User: How does this starting nanobody sit on its target, an acyl carrier protein from Bacteroidota?

Target: MERDELLEMAREEIFDKMHEFNYINNIEVIDDVREDSNLSSDLAMDIFDLLEVLMGIEEKMDIRIPDDVFGDKSVDELTVGIFVDMLYDWFKSK

Nanobody, numbered sequentially: QVQLVETGGGLVQAGGSLRLSCAASGRTDDIRVTAWFRQAPGTEREFVALIIWLDGPEYADSVKGRFVISRDNDKNMAYLQMNSLKSEDTAIYYCGAADYVSSSEVDYVGAYEYWGQGTQVTVSS

Modelled complex:
């Protein structure tokens, strides 16, 4: 699996999770979920939202992502791109 | 199958401190949320605090600023540091855990899959 495939999966999960909230935050199409979008300030995600996105990725890939994959970063320190990079780096190290 | 064991309870004077520990064993990769609940005689089990692996903790209003929850993933341990204890904090403290808990269910006992047997905390005046 390549980074671009993981990126698109992550964008889909984020869009689907935030869809019911998207009309208020101008996230109307999947293209609004960009690599430079901050998960907190741009996409209005909290930790519970992020955990649901992670669980969606885990289900699609039939994997378990470890607790320490993002180190000590909080949701407001992650962009979509950083989130995908850190997951991809962990996935390649397997 | 996850087993949880609480330790650190005891008798303490009002204004004092205790540190509770929750040791997890078994399939600990199956849990991401660890919480503390407490139950005084004649009451229902009530939420105290939780911690999720990625971000900061949440607390019940009655303990904010006095209690601190933390975790040590390497040791499969969660801790509840209880400061400025009051007689109203007297209860059996239970450690609960789950893979996922929604933001609307953090204080719902039924959202947690695993429970310890509890440890008694008694705060004397």
């Amino acid at each position: 699996m390549e980074r671009d495939e993981l990126l698109e999966m992550a964008r889909e999960e984020i869009f689907d999770k935030m869809h019911e909230f998207n009309y208020i935050n101008n996230i109307e199409v999947i293209d609004d979920v960009r690599e430079d979008s901050n998960l907190s300030s741009d996409l209005a995600m909290d930790i519970f939202d992020l955990l649901e996105v992670l669980m969606g990725i885990e289900e699609k890939m039939d994997i378990r992502i470890p607790d320490d994959v993002f180190g000590d970063k909080s949701v407001d320190e992650l962009t979509v791109g950083i989130f995908v990079d850190m997951l991809y780096d962990w996935f390649k190290s397997k | 199958q996850v087993q949880l064991v609480e330790t650190g309870g005891g008798l303490v004077q009002a204004g004092g401190s205790l540190r509770l520990s929750c040791a997890a064993s078994g399939r600990t990769d199956d849990i991401r949320v660890t919480a503390w609940f407490r139950q005084a005689p004649g009451t229902e089990r009530e939420f105290v605090a939780l911690i999720i692996w990625l971000d900061g903790p949440e607390y019940a209003d009655s303990v904010k600023g006095r209690f601190v929850i933390s975790r040590d993933n390497d040791k499969n341990m969660a801790y509840l540091q209880m400061n400025s204890l009051k007689s109203e904090d007297t209860a059996i403290y239970y450690c609960g855990a789950a893979d996922y808990v929604s933001s609307s269910e953090v204080d719902y006992v039924g959202a947690y899959e695993y429970w310890g047997q509890g440890t008694q905390v008694t705060v004397s005046s």

Model: Its CDR2 and CDR3 loops cover a hydrophobic helical patch around target Ile47, Phe48 and Leu51. Binder Arg32, Arg71 and Asp99 form salt bridges with target Glu58, Asp67 and Arg64, respectively. Every structure and outcome here is computed, with nothing measured in a laboratory.

User: What does the binder mutant p.Arg32Asp/p.Trp53Met/p.Tyr100His/p.Ser103Val do?

Model: Arg32, Trp53 and Tyr100 share target Leu51, while Ser103 meets target Phe48. The mutant scores far below the starting design, our baseline. It has no reliable pose, so contacts cannot explain the drop.

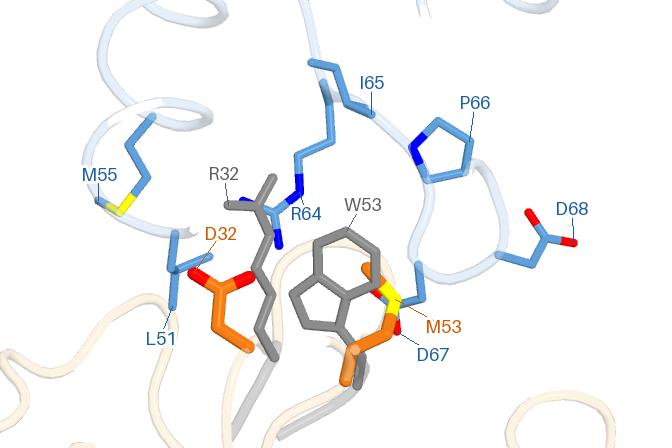
Edits p.Trp53Met/p.Arg32Asp are overlaid on the earlier pose near target Leu51 and Asp67, with old side chains gray, new ones orange and target residues blue. Only one of the repeated predictions is pictured each time, with dashes for its possible hydrogen bonds; the discussion ignores those that don't recur across predictions.

User: And p.Asp99Asn/p.Ser102Asp?

Model: Asp99 pairs with target Arg64, and Ser102 grazes target Phe48. This mutant is predicted to bind worse. Its placement is uncertain, leaving the cause open.

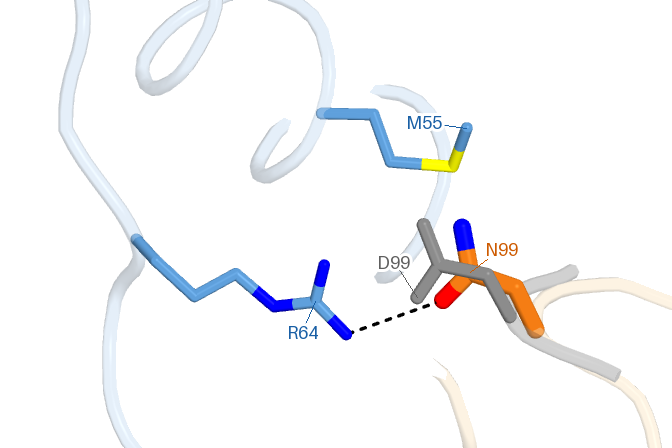
Edit p.Asp99Asn is shown with target Met55 and Arg64.

User: What about p.Leu54Ala?

Model: Binder Leu54 rests against target Ile47, Leu50 and Phe70. The modelled interaction is essentially unchanged. Alanine only skims target Gly71 and Asp72, but binder Asp55 gains contacts with target Ser74 and Val75, perhaps compensating.

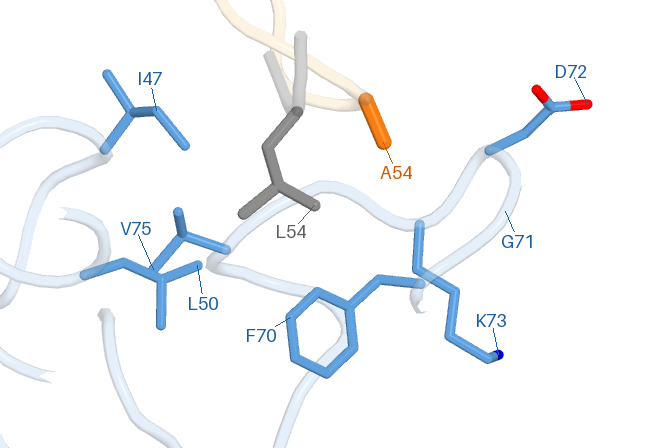
Edit p.Leu54Ala appears with target Ile47, Leu50 and Phe70.

User: How does p.Trp53Leu/p.Asp55Asn fare?

Model: Trp53 spans target Leu51, Leu54, Asp67, Val69 and Phe70, and Asp55 touches target Ile47. The modelled interaction gets stronger, making this the baseline. Leu53 meets target Asp67, Asn55 hydrogen-bonds to the target backbone at Gly71 and Lys73, and binder Arg32 gains a bridge to Asp67. Binder Leu54 shifts to target Asp68. Less bulk and less negative charge may together let the loop settle against this acidic surface.

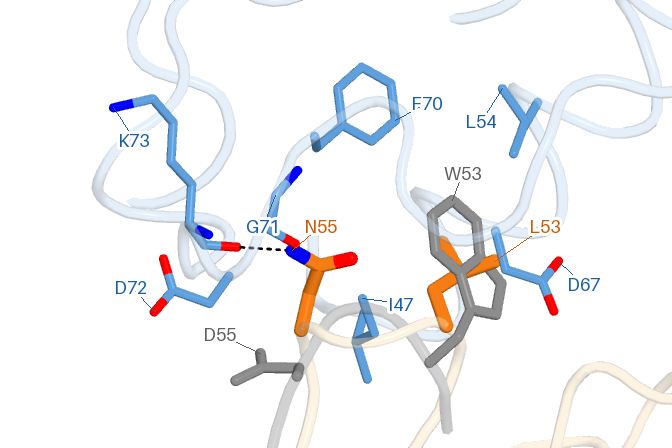
Edits p.Trp53Leu/p.Asp55Asn are shown with target Asp67, Gly71 and Lys73.

User: What happens with p.Asp29Tyr/p.Asn55Asp?

Model: Asp29's backbone hydrogen-bonds to target Arg64, while Asn55 holds the target backbone. The mutant scores below the baseline. Tyr29 keeps its bond, but Asp55 loses those of asparagine, and binder Leu54 returns to its earlier partners. That suggests the reversion is responsible, without isolating it.

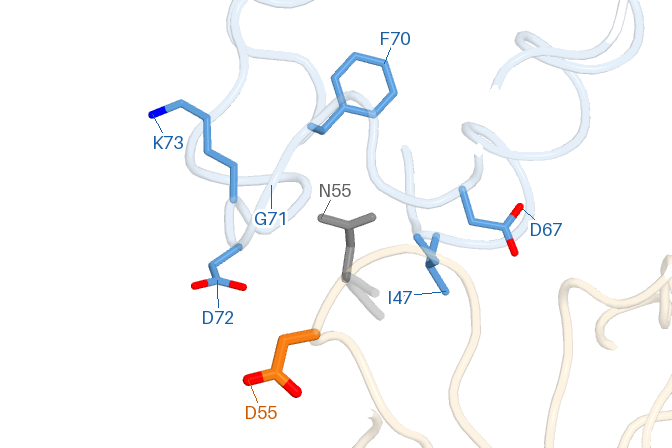
Edit p.Asn55Asp appears with target Gly71, Asp72 and Lys73.

User: And p.Leu54Ala/p.Asp99Gln/p.Ser103Arg/p.Val109Thr?

Model: Binder Leu54, Asp99 and Ser103 contact target Asp68, Arg64 and Phe48, respectively; Val109 has no stable partner. The mutant is predicted to bind better and becomes the baseline. Ala54 retains target Asp68, Gln99 meets target Met55, and Thr109 stays unengaged. Arg103 lies against target Phe48 and bridges to target Asp46, a plausible gain, although no edit can take sole credit.

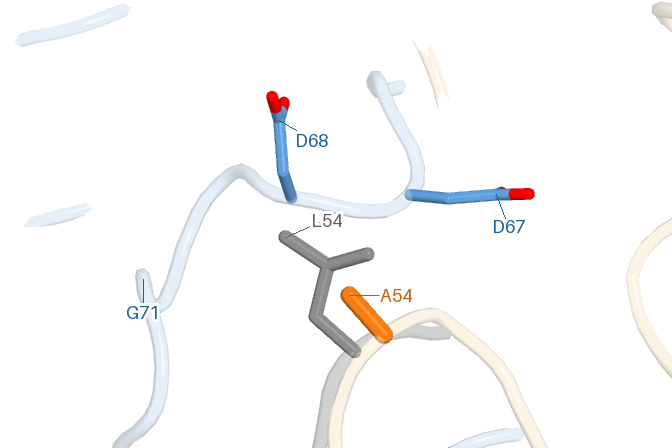
Edit p.Leu54Ala is drawn with target Asp67, Asp68 and Gly71.

User: What about p.Ala54Gly/p.Ser102Thr?

Model: Ala54 touches target Asp68, and Ser102 brushes target Phe48. The modelled interaction gets weaker. Thr102 changes little, but Gly54 loses its contact and binder Gln99 leaves target Met55. Glycine may make the loop too flexible.

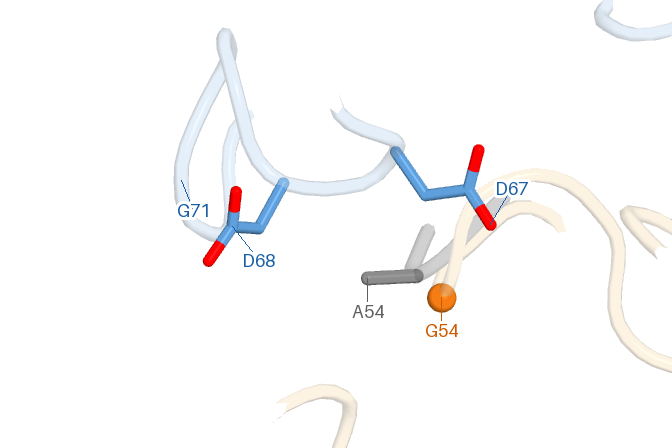
Edit p.Ala54Gly is shown with target Asp67, Asp68 and Gly71.

User: What does p.Pro57Thr do?

Model: Pro57 has no lasting target contact. The mutant scores above the baseline and replaces it. Thr57 has none either, but binder Leu53 gains target Ile47, and Asn55 switches its hydrogen bonding to the backbone of target Asp72. The benefit is probably indirect, with proline's removal letting the loop adjust.

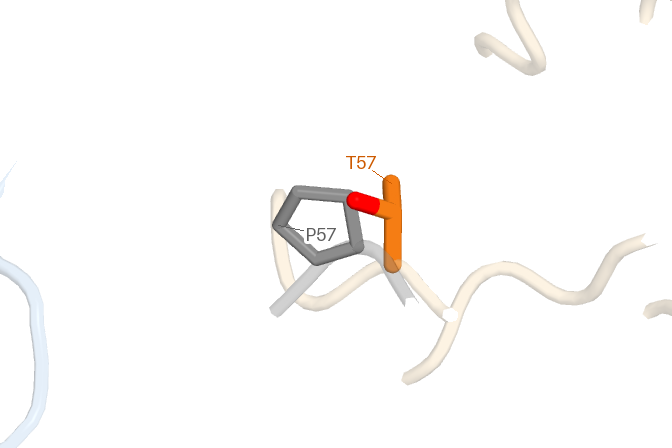
Edit p.Pro57Thr is shown with no target residue near enough to draw.

User: And p.Leu53Trp?

Model: Leu53 now nestles among target Ile47, Leu50, Leu51, Leu54 and Asp67. The mutant is predicted to bind far worse. Tryptophan keeps these partners, adds target Phe70 and hydrogen-bonds to Asp67, yet binder Ala54 and Gln99 lose their packing. Its bulk may displace the rest of the interface.

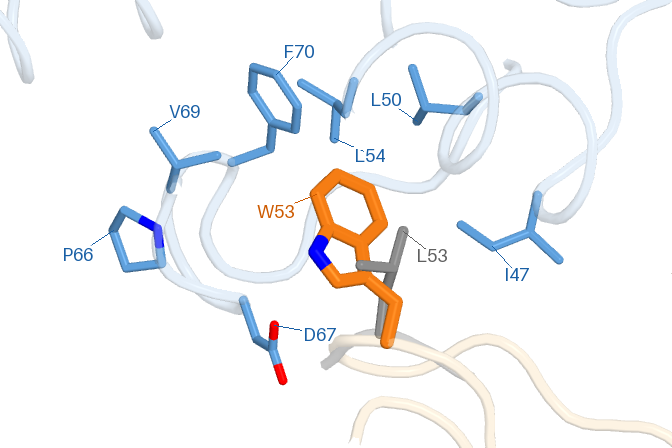
Edit p.Leu53Trp appears with target Ile47, Asp67 and Phe70.

User: How about p.Leu53Lys/p.Tyr100Gly?

Model: Leu53 occupies that hydrophobic patch, while Tyr100 covers target Leu51 and Met55 and hydrogen-bonds to target Glu52. The modelled interaction gets much weaker. Lys53 holds only target Asp67, and Gly100 hardly reaches the target. Lost hydrophobic packing is the likely cost.

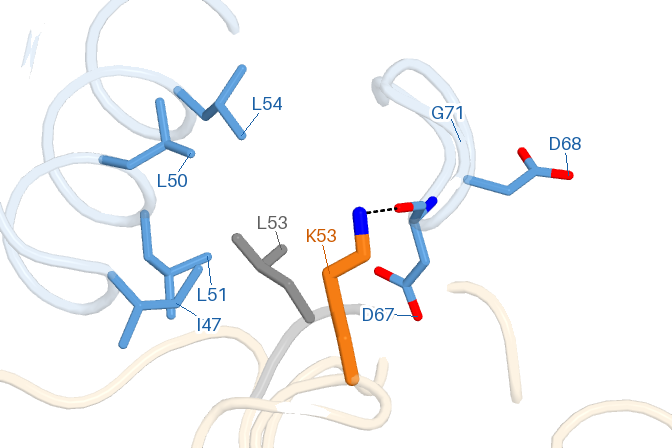
Edit p.Leu53Lys is drawn with target Ile47, Leu51 and Asp67.

User: What of p.Asn55Gly/p.Glu58Arg/p.Gln99Tyr/p.Ser102Ala?

Model: Asn55 bonds to target Asp72, Gln99 meets target Met55, and binder Glu58 and, faintly, Ser102 touch target Phe48. The mutant scores far below the baseline. Arg58 bridges to target Asp46 and Tyr99 hydrogen-bonds to target Glu58, but Gly55 disengages. A loosened loop might outweigh those gains, though the contacts leave this unsettled.

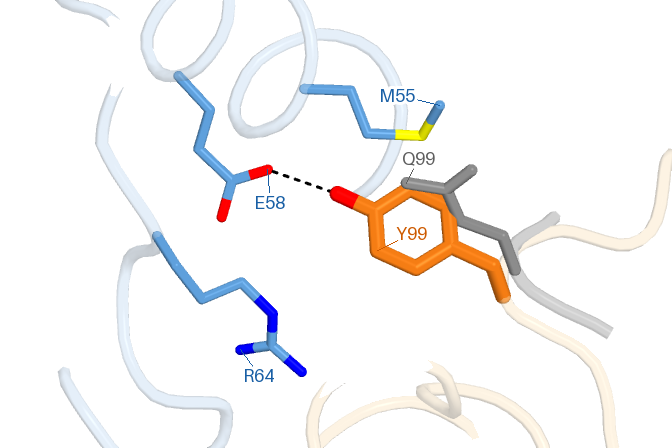
Edit p.Gln99Tyr is shown with target Met55, Glu58 and Arg64.

User: And p.Glu58Gln?

Model: Binder Glu58 leans on target Phe48. The mutant scores about level with the baseline, which stays. Glutamine keeps that contact, suggesting the negative charge is dispensable.

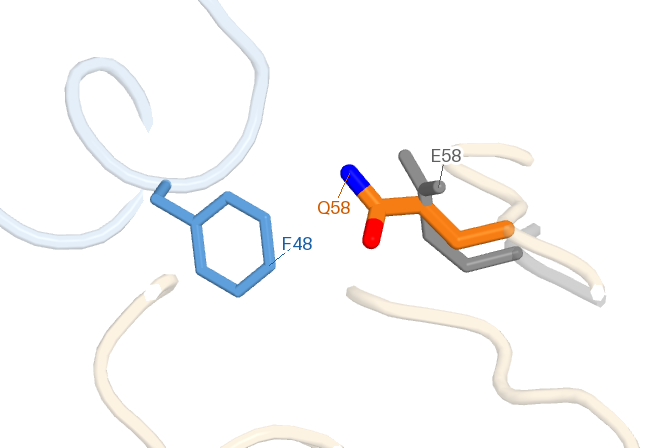
Edit p.Glu58Gln appears with target Phe48.

User: What does p.Leu53Arg do?

Model: Leu53 contacts target Ile47, Asp67 and the nearby leucines. The modelled interaction becomes far weaker. Arginine bridges to target Glu58 and Asp67, but abandons target Ile47, Leu50 and Leu51 and approaches the target's positive Arg64. Salt bridges apparently cannot replace leucine's fit.

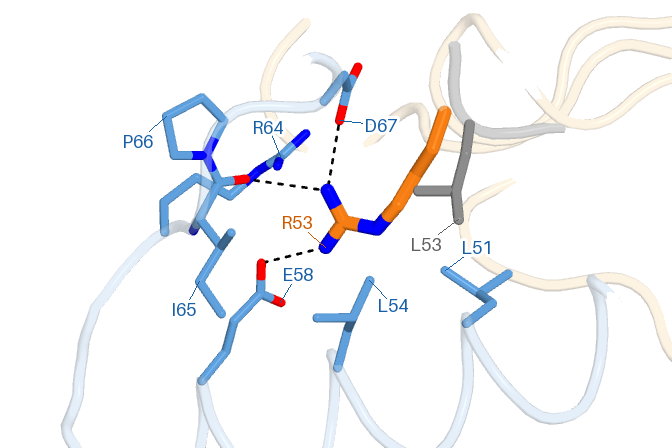
Edit p.Leu53Arg is drawn with target Glu58, Arg64 and Asp67.

User: How does p.Asp29Trp/p.Ile31Asn/p.Arg32Lys/p.Val106Pro fare?

Model: Asp29 bonds to target Arg64, which Ile31 grazes; Arg32 bridges target Glu58 and Asp67; Val106 touches target Phe48. This mutant is predicted to bind much worse. Trp29 loses the backbone bond, Lys32 bridges only to target Glu58, and Pro106 loses contact. Several losses probably add up.

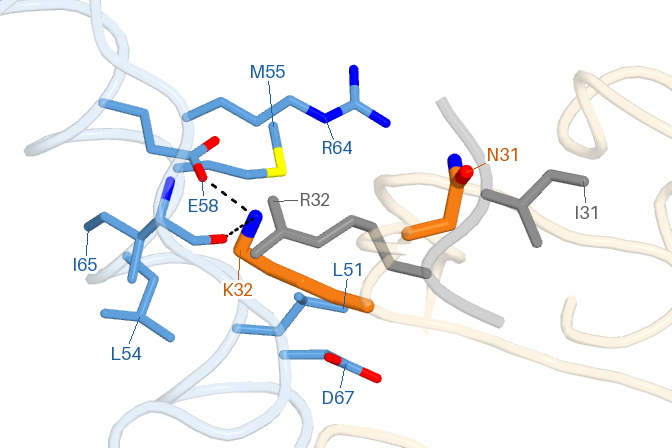
Edits p.Arg32Lys/p.Ile31Asn appear with target Glu58, Arg64 and Asp67.

User: And p.Leu50Val/p.Leu53Lys/p.Tyr100Lys/p.Arg103Gly?

Model: Binder Leu50 and Arg103 touch target Phe48, Arg103 also pairs with target Asp46, and Leu53 and Tyr100 share target Leu51. The result scores far below the baseline. Val50 keeps its contact, but neither lysine holds target Leu51, and Gly103 cannot form the bridge. Both packing and charge pairing seem to suffer.

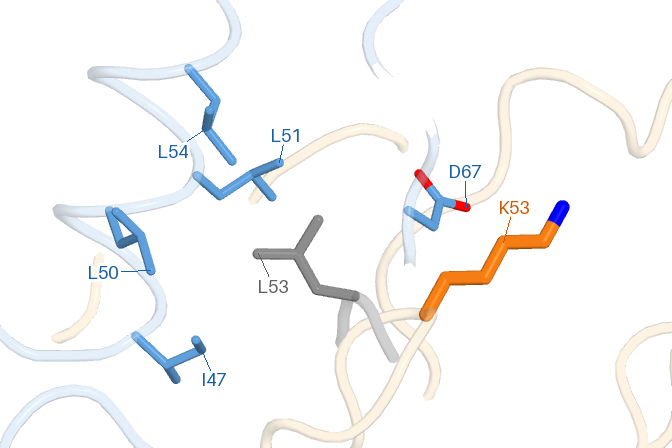
Edit p.Leu53Lys is shown with target Leu50, Leu51 and Asp67.

User: What about p.Arg32Leu/p.Leu50Tyr/p.Ile52Val/p.Ser102Met?

Model: Arg32 pairs with target Glu58 and Asp67, while binder Leu50, Ile52 and, marginally, Ser102 meet target Phe48. The modelled interaction gets much weaker. Leu32 touches target Leu51 and Asp67 without salt bridges. The other edited positions keep their partners, so the missing charge is the likeliest cause.

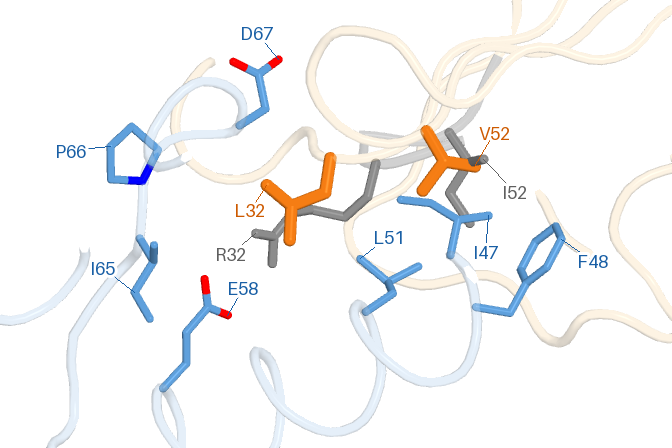
Edits p.Arg32Leu/p.Ile52Val are drawn with target Phe48, Leu51 and Glu58.

User: What happens with p.Arg32Asp?

Model: Besides its salt bridges, Arg32 touches target Leu51 and Arg64 and bonds to the backbone of target Ile65. The mutant is predicted to bind far worse. Aspartate keeps target Leu51 but puts negative charge beside target Glu58 and Asp67, presumably turning attraction into repulsion.

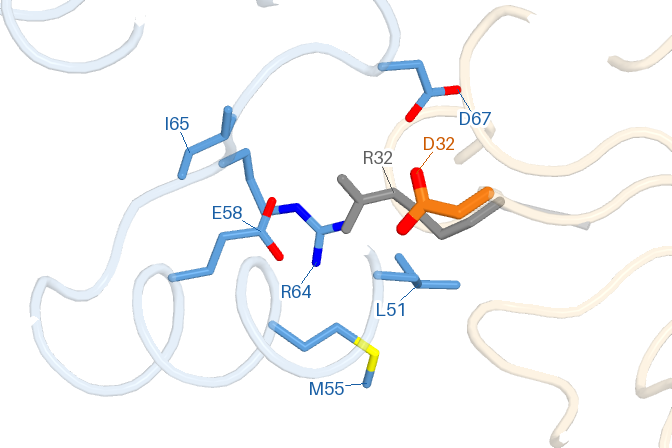
Edit p.Arg32Asp appears with target Glu58, Ile65 and Asp67.

User: And p.Val101Pro?

Model: Val101 only brushes target Phe48. The mutant scores below the baseline. Proline packs against target Phe48 and Leu51, while binder Glu58 loses Phe48. The added contact does not explain the decline; proline may constrain CDR3 unfavorably.

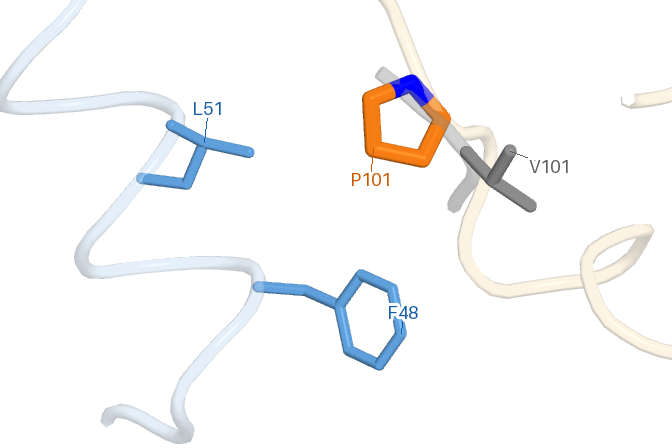
Edit p.Val101Pro is shown with target Phe48 and Leu51.

User: How about p.Gly56Ser/p.Tyr100Lys?

Model: Gly56 skims target Ile47, and Tyr100 contacts target Leu51, Glu52 and Met55. Predicted binding is about the same, so the baseline stays. Ser56 rests on target Ile47, while Lys100 keeps tyrosine's partners and bridges to Glu52. These contacts may offset binder Asn55's lost hydrogen bond.

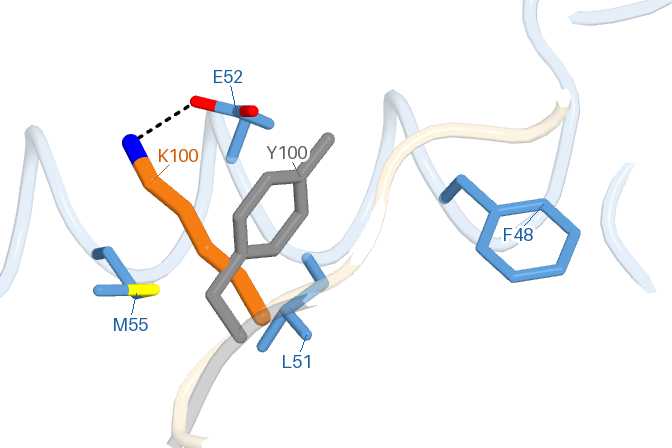
Edit p.Tyr100Lys is drawn with target Leu51, Glu52 and Met55.

User: Which design comes out best?

Model: The one carrying p.Trp53Leu/p.Leu54Ala/p.Asp55Asn/p.Pro57Thr/p.Asp99Gln/p.Ser103Arg/p.Val109Thr. It is predicted to bind far better than the start, with a confidently modelled interface.

Its sequence: QVQLVETGGGLVQAGGSLRLSCAASGRTDDIRVTAWFRQAPGTEREFVALIILANGTEYADSVKGRFVISRDNDKNMAYLQMNSLKSEDTAIYYCGAAQYVSRSEVDYTGAYEYWGQGTQVTVSS

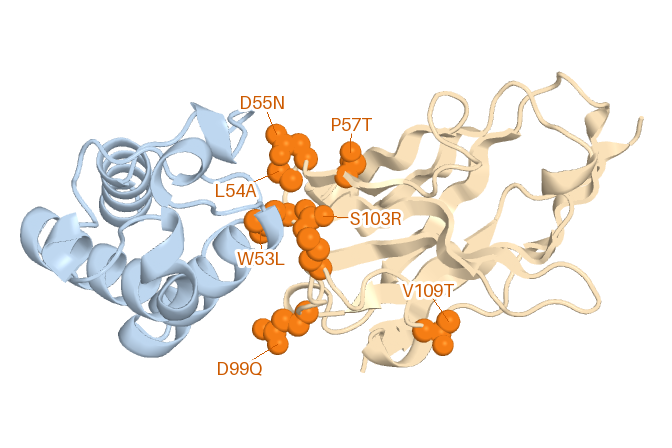
The final complex shows the target in pale blue and the binder in pale orange, with side chains changed from the start as orange spheres.

User: What does this target want from a binder?

Model: The predictions favor well-fitted hydrophobic packing bordered by positive charges facing the target's acids. Single edits support two binder positions most clearly: arginine at 32, reaching target Glu58 and Asp67, and leucine at 53, fitting the helical patch.

Combined edits suggest neutral Asn55 for bonding to the target backbone and Arg103 for target Asp46. Binder Leu50, Ile52 and Val106 supply nonpolar cover for target Phe48, while binder position 100 appears to need a side chain that spans target Leu51, Glu52 and Met55. Threonine is favored over proline at 57, even without direct contact.

In the binder, the predictions argue against an acid at 32, tryptophan or a positive charge at 53, proline at 101 and, less certainly, glycine at contacting loop positions. Extra contacts at one residue are a poor guide when its neighbors lose theirs.